User: My target is a DUF1902 domain-containing protein from Hyphomicrobiales: MDTITISAVAFEEEGVWVVQGIEYDICTHAKDPASVPTAFMRAIAENACITQHLGREPLQGIKPAPARFKALFDEAVTQVKPVRDGLGLPHLPIAAMDIRLAEHA
My starting design is a nanobody: QVQLVETGGGLVQAGGSLRLSCAASGNLSRFNVLGWYRQAPGKQRELVAAINSRGLTNYADSVQGRFTISRDNAKNAVYLQMNSLTPEDTAVYFCNARRRSADSISGEDDYWGQGTQVTVSS

The two are predicted to dock like this:
Amino acid sequence: MDTITISAVAFEEEGVWVVQGIEYDICTHAKDPASVPTAFMRAIAENACITQHLGREPLQGIKPAPARFKALFDEAVTQVKPVRDGLGLPHLPIAAMDIRLAEHA
Amino acid sequence: QVQLVETGGGLVQAGGSLRLSCAASGNLSRFNVLGWYRQAPGKQRELVAAINSRGLTNYADSVQGRFTISRDNAKNAVYLQMNSLTPEDTAVYFCNARRRSADSISGEDDYWGQGTQVTVSS
């Protein structure tokens, strides 16, 4: 598996932060913006483990997010610092992580 | 292929104001996000202000309330109004423009100006 970039956009909805992956249609929630990077990495790790249990490469077969989330990501004016690279992902060759905070209408 | 040119830098006394301008050779309305960054000697380049295509803005905490980013589509320019300047604002200020590359879902075109010096004396 080649190195990969993993991106997400997060936005507040009804008091909860929705965290939506871009390259992979993986969605999770965080209680506040500071928790967004950790919540996303946990969701990625869980999906990587699930796909491997099904006999696939990690994250294989997970489609990209719907186009509206890509648009939200592209227009985001706030980036959050990624979590440390060693957060429990020994199966994923992640080269970069790009998490952005957006307003959602 | 897009050229960004900053103007408006210079020497100013603490408490003073400056307005930075960034002109582009290409149409700035084609970019998703426009911004101003700064770099002081020995420090990493940091975000100062950003504005997206819908006018939503973000500011560094250290400049919130003192600096205003704006864009003028008719003049194809982005501005940074800097008020209540302090010596800690001394840095080279860079104009930045970003847009999503058409060639990949995660690719991004990123353009920078050469920078303009702002020096705030006490």
How does it sit?

Model: All structures and binding effects here are computed, not observed. Numbering runs sequentially along each chain. The binder's CDR1 and CDR2 loops gather around the target's Asp74, Glu75 and Val77. CDR3 reaches the target's Glu23, Pro64 and Lys70 and forms two salt bridges: binder Arg100 to target Asp74, and binder Glu108 to target Arg100.

User: Each variant builds on the best design so far, and the swaps are all in the binder. Thr57 grazes target Val77. Does phenylalanine in place of Thr57 bind more tightly or more loosely?

Model: Far more loosely, by prediction, with no reliable pose. The ring may be too bulky, though so faint an original contact explains little.

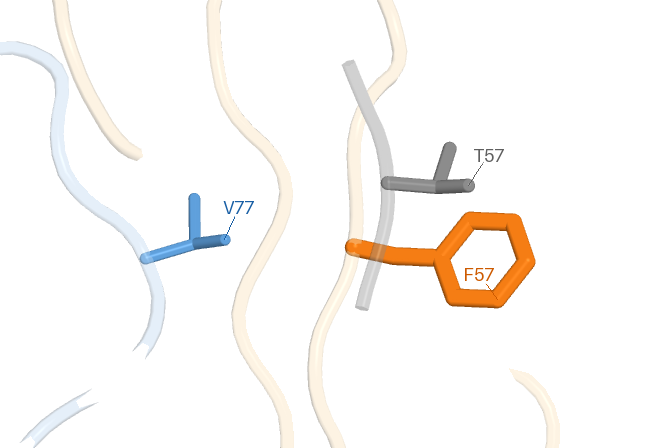
Phenylalanine in place of Thr57 near target Val77, with the old side chain gray, the new orange and target residues blue. The close-ups each come from a single predicted structure, whose polar contacts are dashed; the text follows the consensus of the predictions, so the two can differ.

User: Leu56 rests against target Val77 and Glu103. Would I regret isoleucine in place of Leu56?

Model: No, predicted binding improves, so it stays. Ile56 touches only Glu103, while binder Val33 gains contact with Val77. The different branching may let the loops settle better.

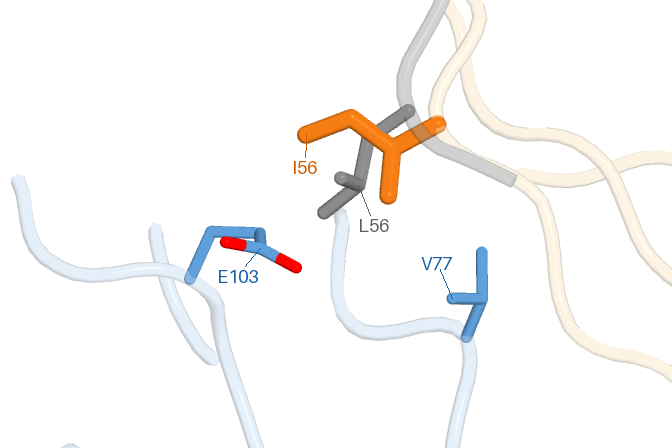
Isoleucine in place of Leu56, with target Val77 and Glu103.

User: Ser106 lies against target Glu23. True or false: glycine in place of Ser106 weakens binding.

Model: True, and greatly, in the predictions. No dependable pose emerges. Glycine removes the side chain and probably makes CDR3 floppier.

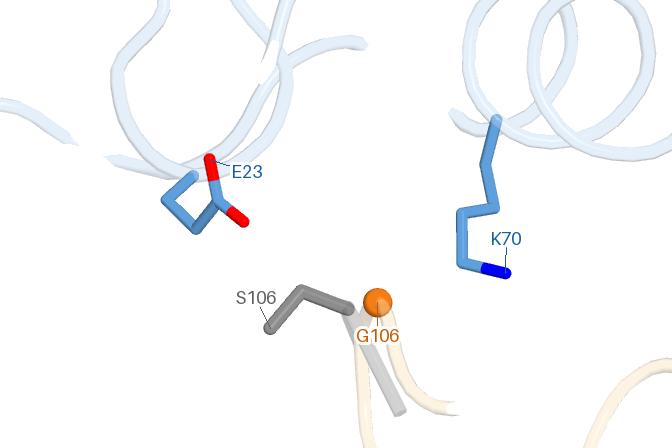
Glycine in place of Ser106, with target Glu23 and Lys70.

User: What's the verdict on isoleucine in place of Leu28, lysine in place of Asn58 and serine in place of Glu108? Leu28 has no stable contact. Asn58 hydrogen-bonds to target Val77's backbone and touches Val77 and Thr78. Glu108 pairs with target Arg100, near the like charges of Asp74 and Asp98.

Model: Unfavorable: much weaker predicted binding and no trustworthy pose. Losing the salt bridge is a plausible cause, but three simultaneous swaps leave that open.

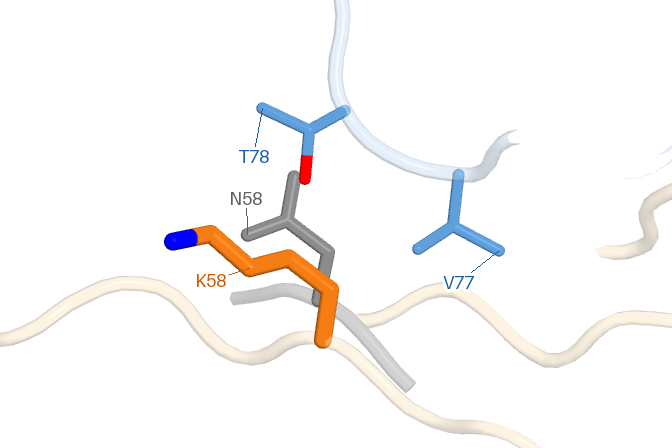
Lysine in place of Asn58, with target Val77 and Thr78.

User: Any penalty from isoleucine in place of Leu28 and lysine in place of Asn58, now with asparagine in place of Asp110, which has no stable contact?

Model: None; it's a predicted bonus, and all three carry forward. Lys58 touches Val77 without the hydrogen bond, and the other two stay off the target, so contacts don't explain the gain. The comparison does cast suspicion on Ser108 in the previous variant.

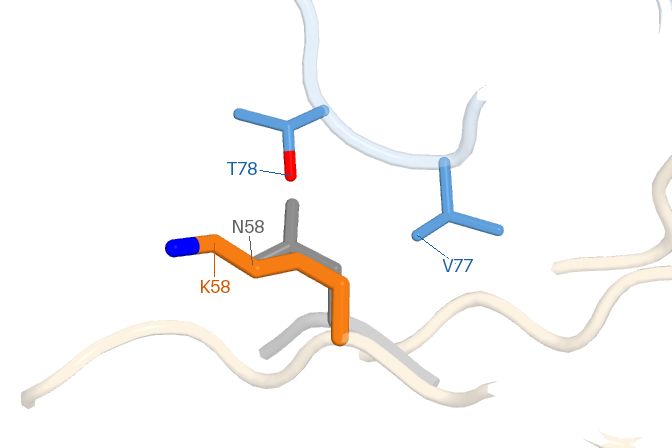
Lysine in place of Asn58 in this combination, with target Val77 and Thr78.

User: Val33 nestles against target Glu75 and Val77. Does alanine in place of Val33 make a stronger or weaker candidate?

Model: Weaker, the predictions suggest. Ala33 only brushes Val77, and its single methyl is probably too small to fill the space.

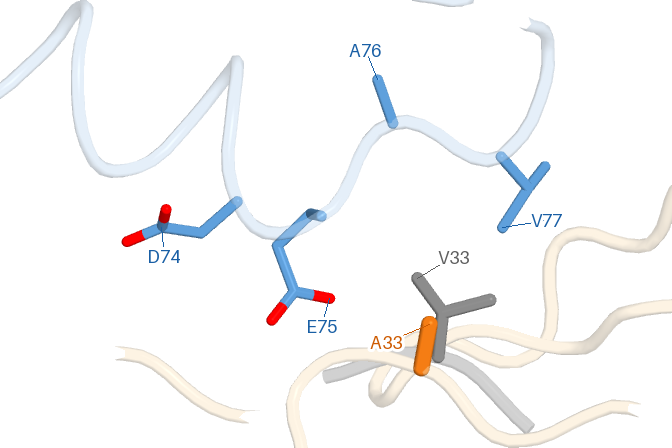
Alanine in place of Val33, with target Asp74, Glu75, Ala76 and Val77.

User: Ile56 touches target Glu103, while Ile105 touches target Pro64 and makes a backbone hydrogen bond to Lys70. Tighter or looser with glycine in place of Ile56 and phenylalanine in place of Ile105?

Model: Much looser, as modelled, without a convincing pose. Lost packing at 56, crowding at 105, or both could be responsible.

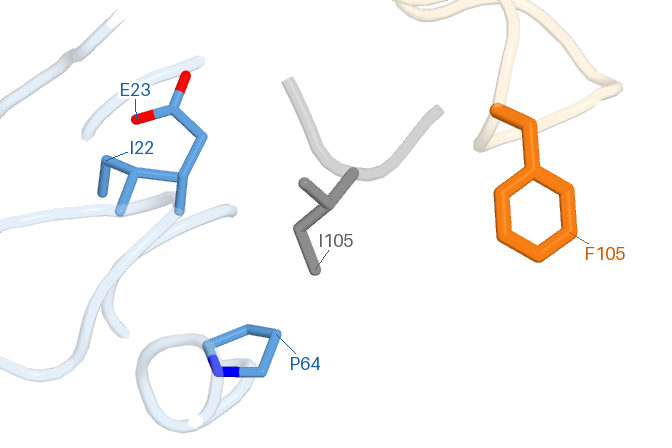
Phenylalanine in place of Ile105, overlaid on the earlier pose, with target Ile22, Glu23 and Pro64.

User: Ser53 hydrogen-bonds to target Glu75 through backbone and side chain. Would I regret threonine in place of Ser53?

Model: Not really; predicted binding is about unchanged, and Ser53 stays for now. Threonine keeps the hydroxyl and both bonds, and its extra packing against Glu75 apparently adds little.

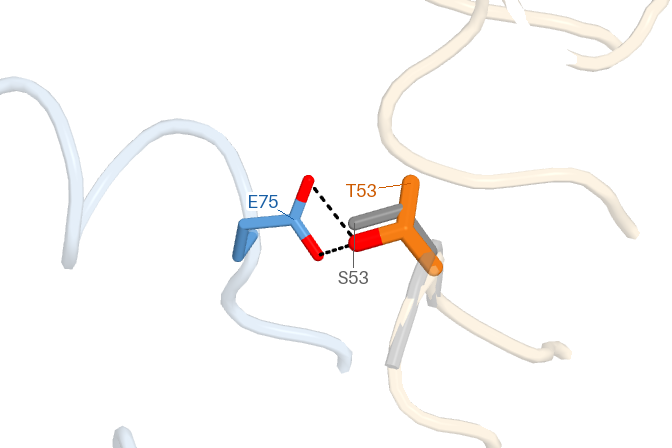
Threonine in place of Ser53, with target Glu75.

User: Asn32 touches target Asp74 and hydrogen-bonds to Glu75. True or false: glutamate in place of Asn32 weakens binding.

Model: True; predicted binding falls sharply, with no reliable pose. Glutamate cannot donate a hydrogen bond as the amide can, and both acidic target residues probably repel it.

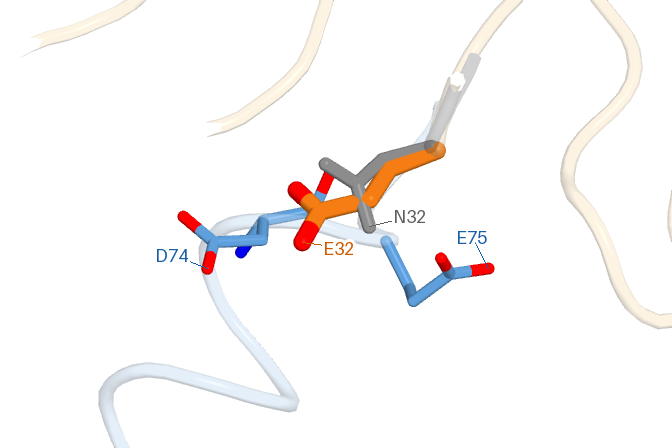
Glutamate in place of Asn32, overlaid on the earlier pose, with target Asp74 and Glu75.

User: Arg98 hydrogen-bonds to target Ala76's backbone, close to the like-charged target Arg100. What's the verdict on tyrosine in place of Arg98 plus alanine in place of Val33, which touches target Glu75 and Val77?

Model: Unfavorable: far weaker computed binding and no settled pose. Ala33 alone costs less, so tyrosine probably adds harm, perhaps by losing arginine's hydrogen bond.

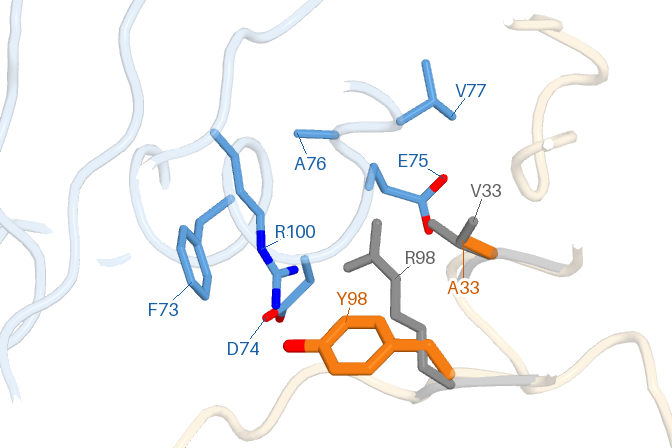
Tyrosine in place of Arg98 and alanine in place of Val33, overlaid on the earlier pose, with target Phe73 through Val77 and Arg100.

User: Any penalty from serine in place of Arg30, which has no lasting contact, together with threonine in place of Ser53, the partner of target Glu75?

Model: None; the prediction improves, and both are kept. Thr53 again holds both bonds and packs against Glu75. Since it changes little alone, Ser30 or the pairing seems responsible, though Ser30 makes no contact that explains it.

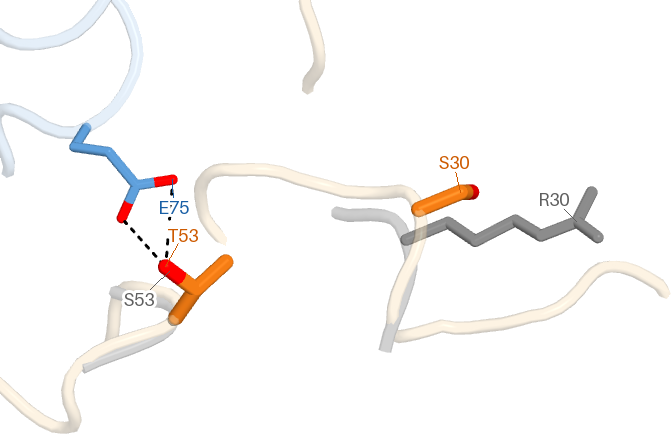
Threonine in place of Ser53 and serine in place of Arg30, with target Glu75.

User: Glu108 still pairs with target Arg100, near Asp98. Stronger or weaker with aspartate in place of Glu108?

Model: Weaker, it seems from the modelling. The salt bridge and the nearby like charge both persist, so the contacts give no clear reason. The shorter side chain may bridge less comfortably.

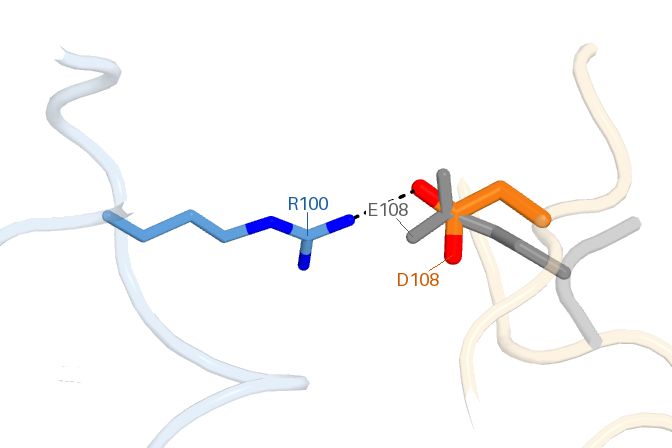
Aspartate in place of Glu108, with target Arg100.

User: Leu34 makes no steady contact with the target. Tighter or looser with valine in place of Leu34?

Model: Neither; it is predicted to bind about as well and isn't kept. Valine also stays clear of the target, which probably explains the tolerance.

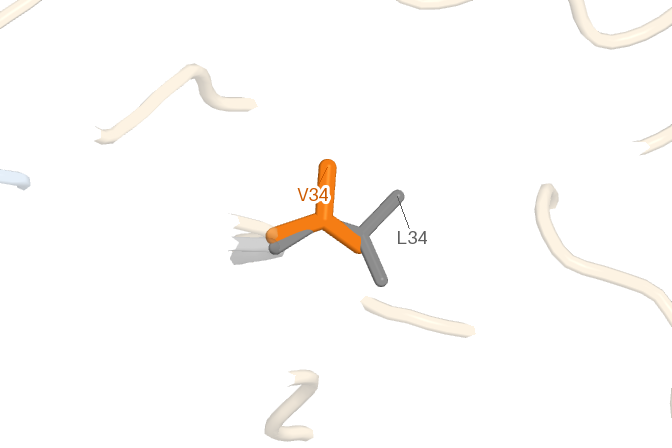
Valine in place of Leu34, with no target residue close enough to draw.

User: Ala102 has no stable contact either. Would I regret glutamate in place of Ala102?

Model: Not really; expected binding barely moves, and alanine stays. The new charge finds no partner and may simply face solvent.

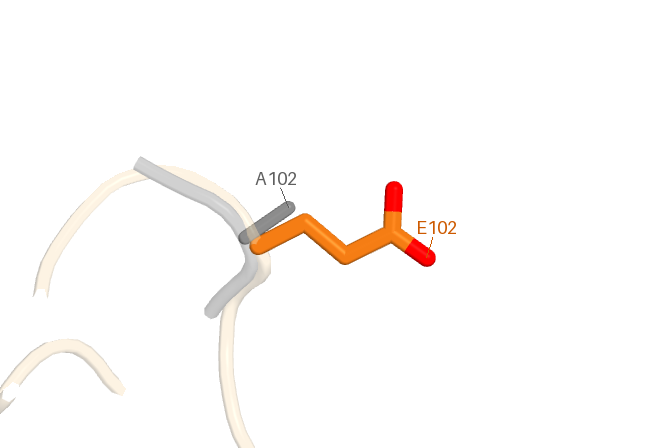
Glutamate in place of Ala102, with no target residue nearby.

User: In the best design so far, Ile105 has no consistent contact. True or false: leucine in place of Ile105 weakens binding.

Model: False; predicted binding is roughly equal, so isoleucine remains. Leu105 touches target Pro64 and Lys70, with a backbone hydrogen bond to Lys70. Isoleucine makes such contacts in earlier designs, so the two may be interchangeable.

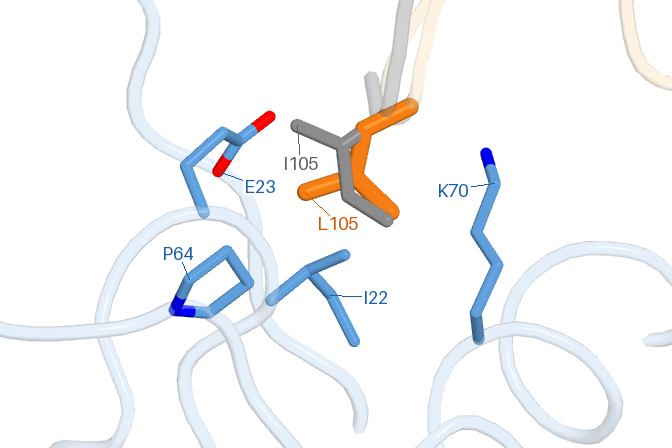
Leucine in place of Ile105, with target Ile22, Glu23, Pro64 and Lys70.

User: What's the verdict on glutamate in place of Asn32, serine in place of Thr53 and glutamine in place of Arg98? The current residues all hydrogen-bond to the target, the first two to Glu75 and the third to Ala76's backbone.

Model: Unfavorable: a steep predicted loss, with no credible pose. Glu32 alone does similar damage, so this says little about the other swaps.

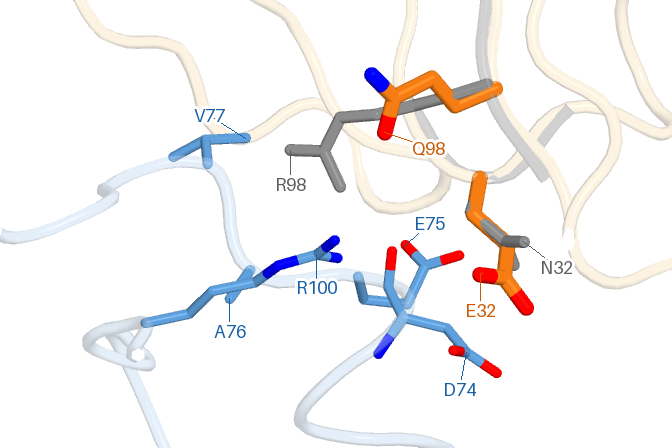
Glutamine in place of Arg98 and glutamate in place of Asn32, overlaid on the earlier pose, with target Asp74 through Val77 and Arg100.

User: Any penalty from serine in place of Asn32, beside target Asp74 and Glu75?

Model: Yes, a large predicted penalty. Ser32 touches both but loses the hydrogen bond to Glu75, and binder Thr53 loses its backbone bond and packing there too. Avoiding negative charge is evidently not enough; asparagine's reach and amide probably help position both loops.

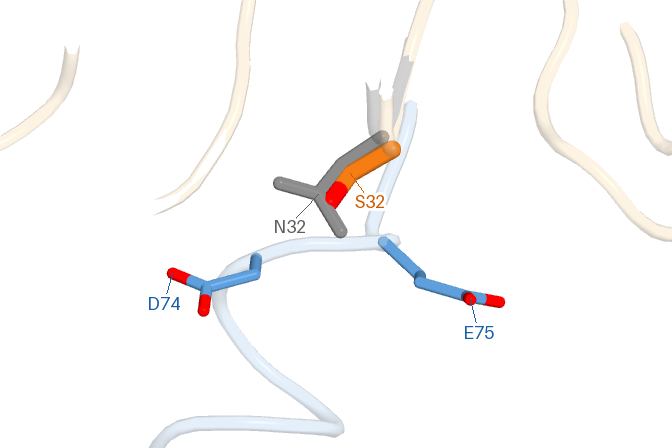
Serine in place of Asn32, with target Asp74 and Glu75.

User: Ser106 now only skims target Glu23. Stronger or weaker with threonine in place of Ser106?

Model: Stronger, by prediction, and it is kept. Thr106 packs against target Ile22, Glu23 and Pro64, and both its backbone and that of binder Gly107 hydrogen-bond to target Lys70. The added methyl likely fills space and steadies the loop, consistent with glycine's poor showing.

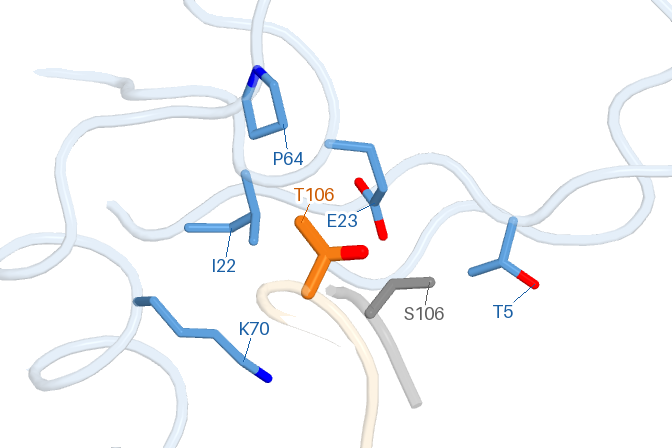
Threonine in place of Ser106, with target Thr5, Ile22, Glu23, Pro64 and Lys70.

User: Which design comes out best, and what does this target want?

Model: That last variant, with a confidently modelled interface and far better predicted binding than the start. It carries Ile28, Ser30, Thr53, Ile56, Lys58, Thr106 and Asn110: QVQLVETGGGLVQAGGSLRLSCAASGNISSFNVLGWYRQAPGKQRELVAAINTRGITKYADSVQGRFTISRDNAKNAVYLQMNSLTPEDTAVYFCNARRRSADSITGEDNYWGQGTQVTVSS

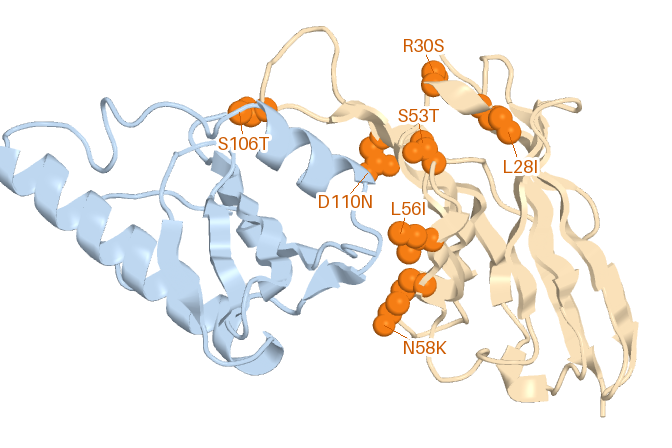
The final complex, with the target pale blue, the binder pale orange and side chains changed from the start as orange spheres.

The predictions favor hydrogen-bond donors around target Glu75: binder Asn32, a hydroxyl at 53, and Asn52, which bonds to its backbone. Near target Val77 and Glu103, they favor branched hydrophobic side chains, Val33 and Ile56. In CDR3, they favor Thr106 against the target's Ile22, Glu23 and Pro64, and full-length Glu108 for target Arg100. Binder Arg98 and Arg100 keep their bonds to target Ala76 and Asp74, though neither is tested alone.

They disfavor glutamate or serine at binder position 32, alanine at 33, phenylalanine at 57, glycine at 106 and aspartate at 108. Positions 34, 102 and 105 tolerate the swaps tried singly, without gain.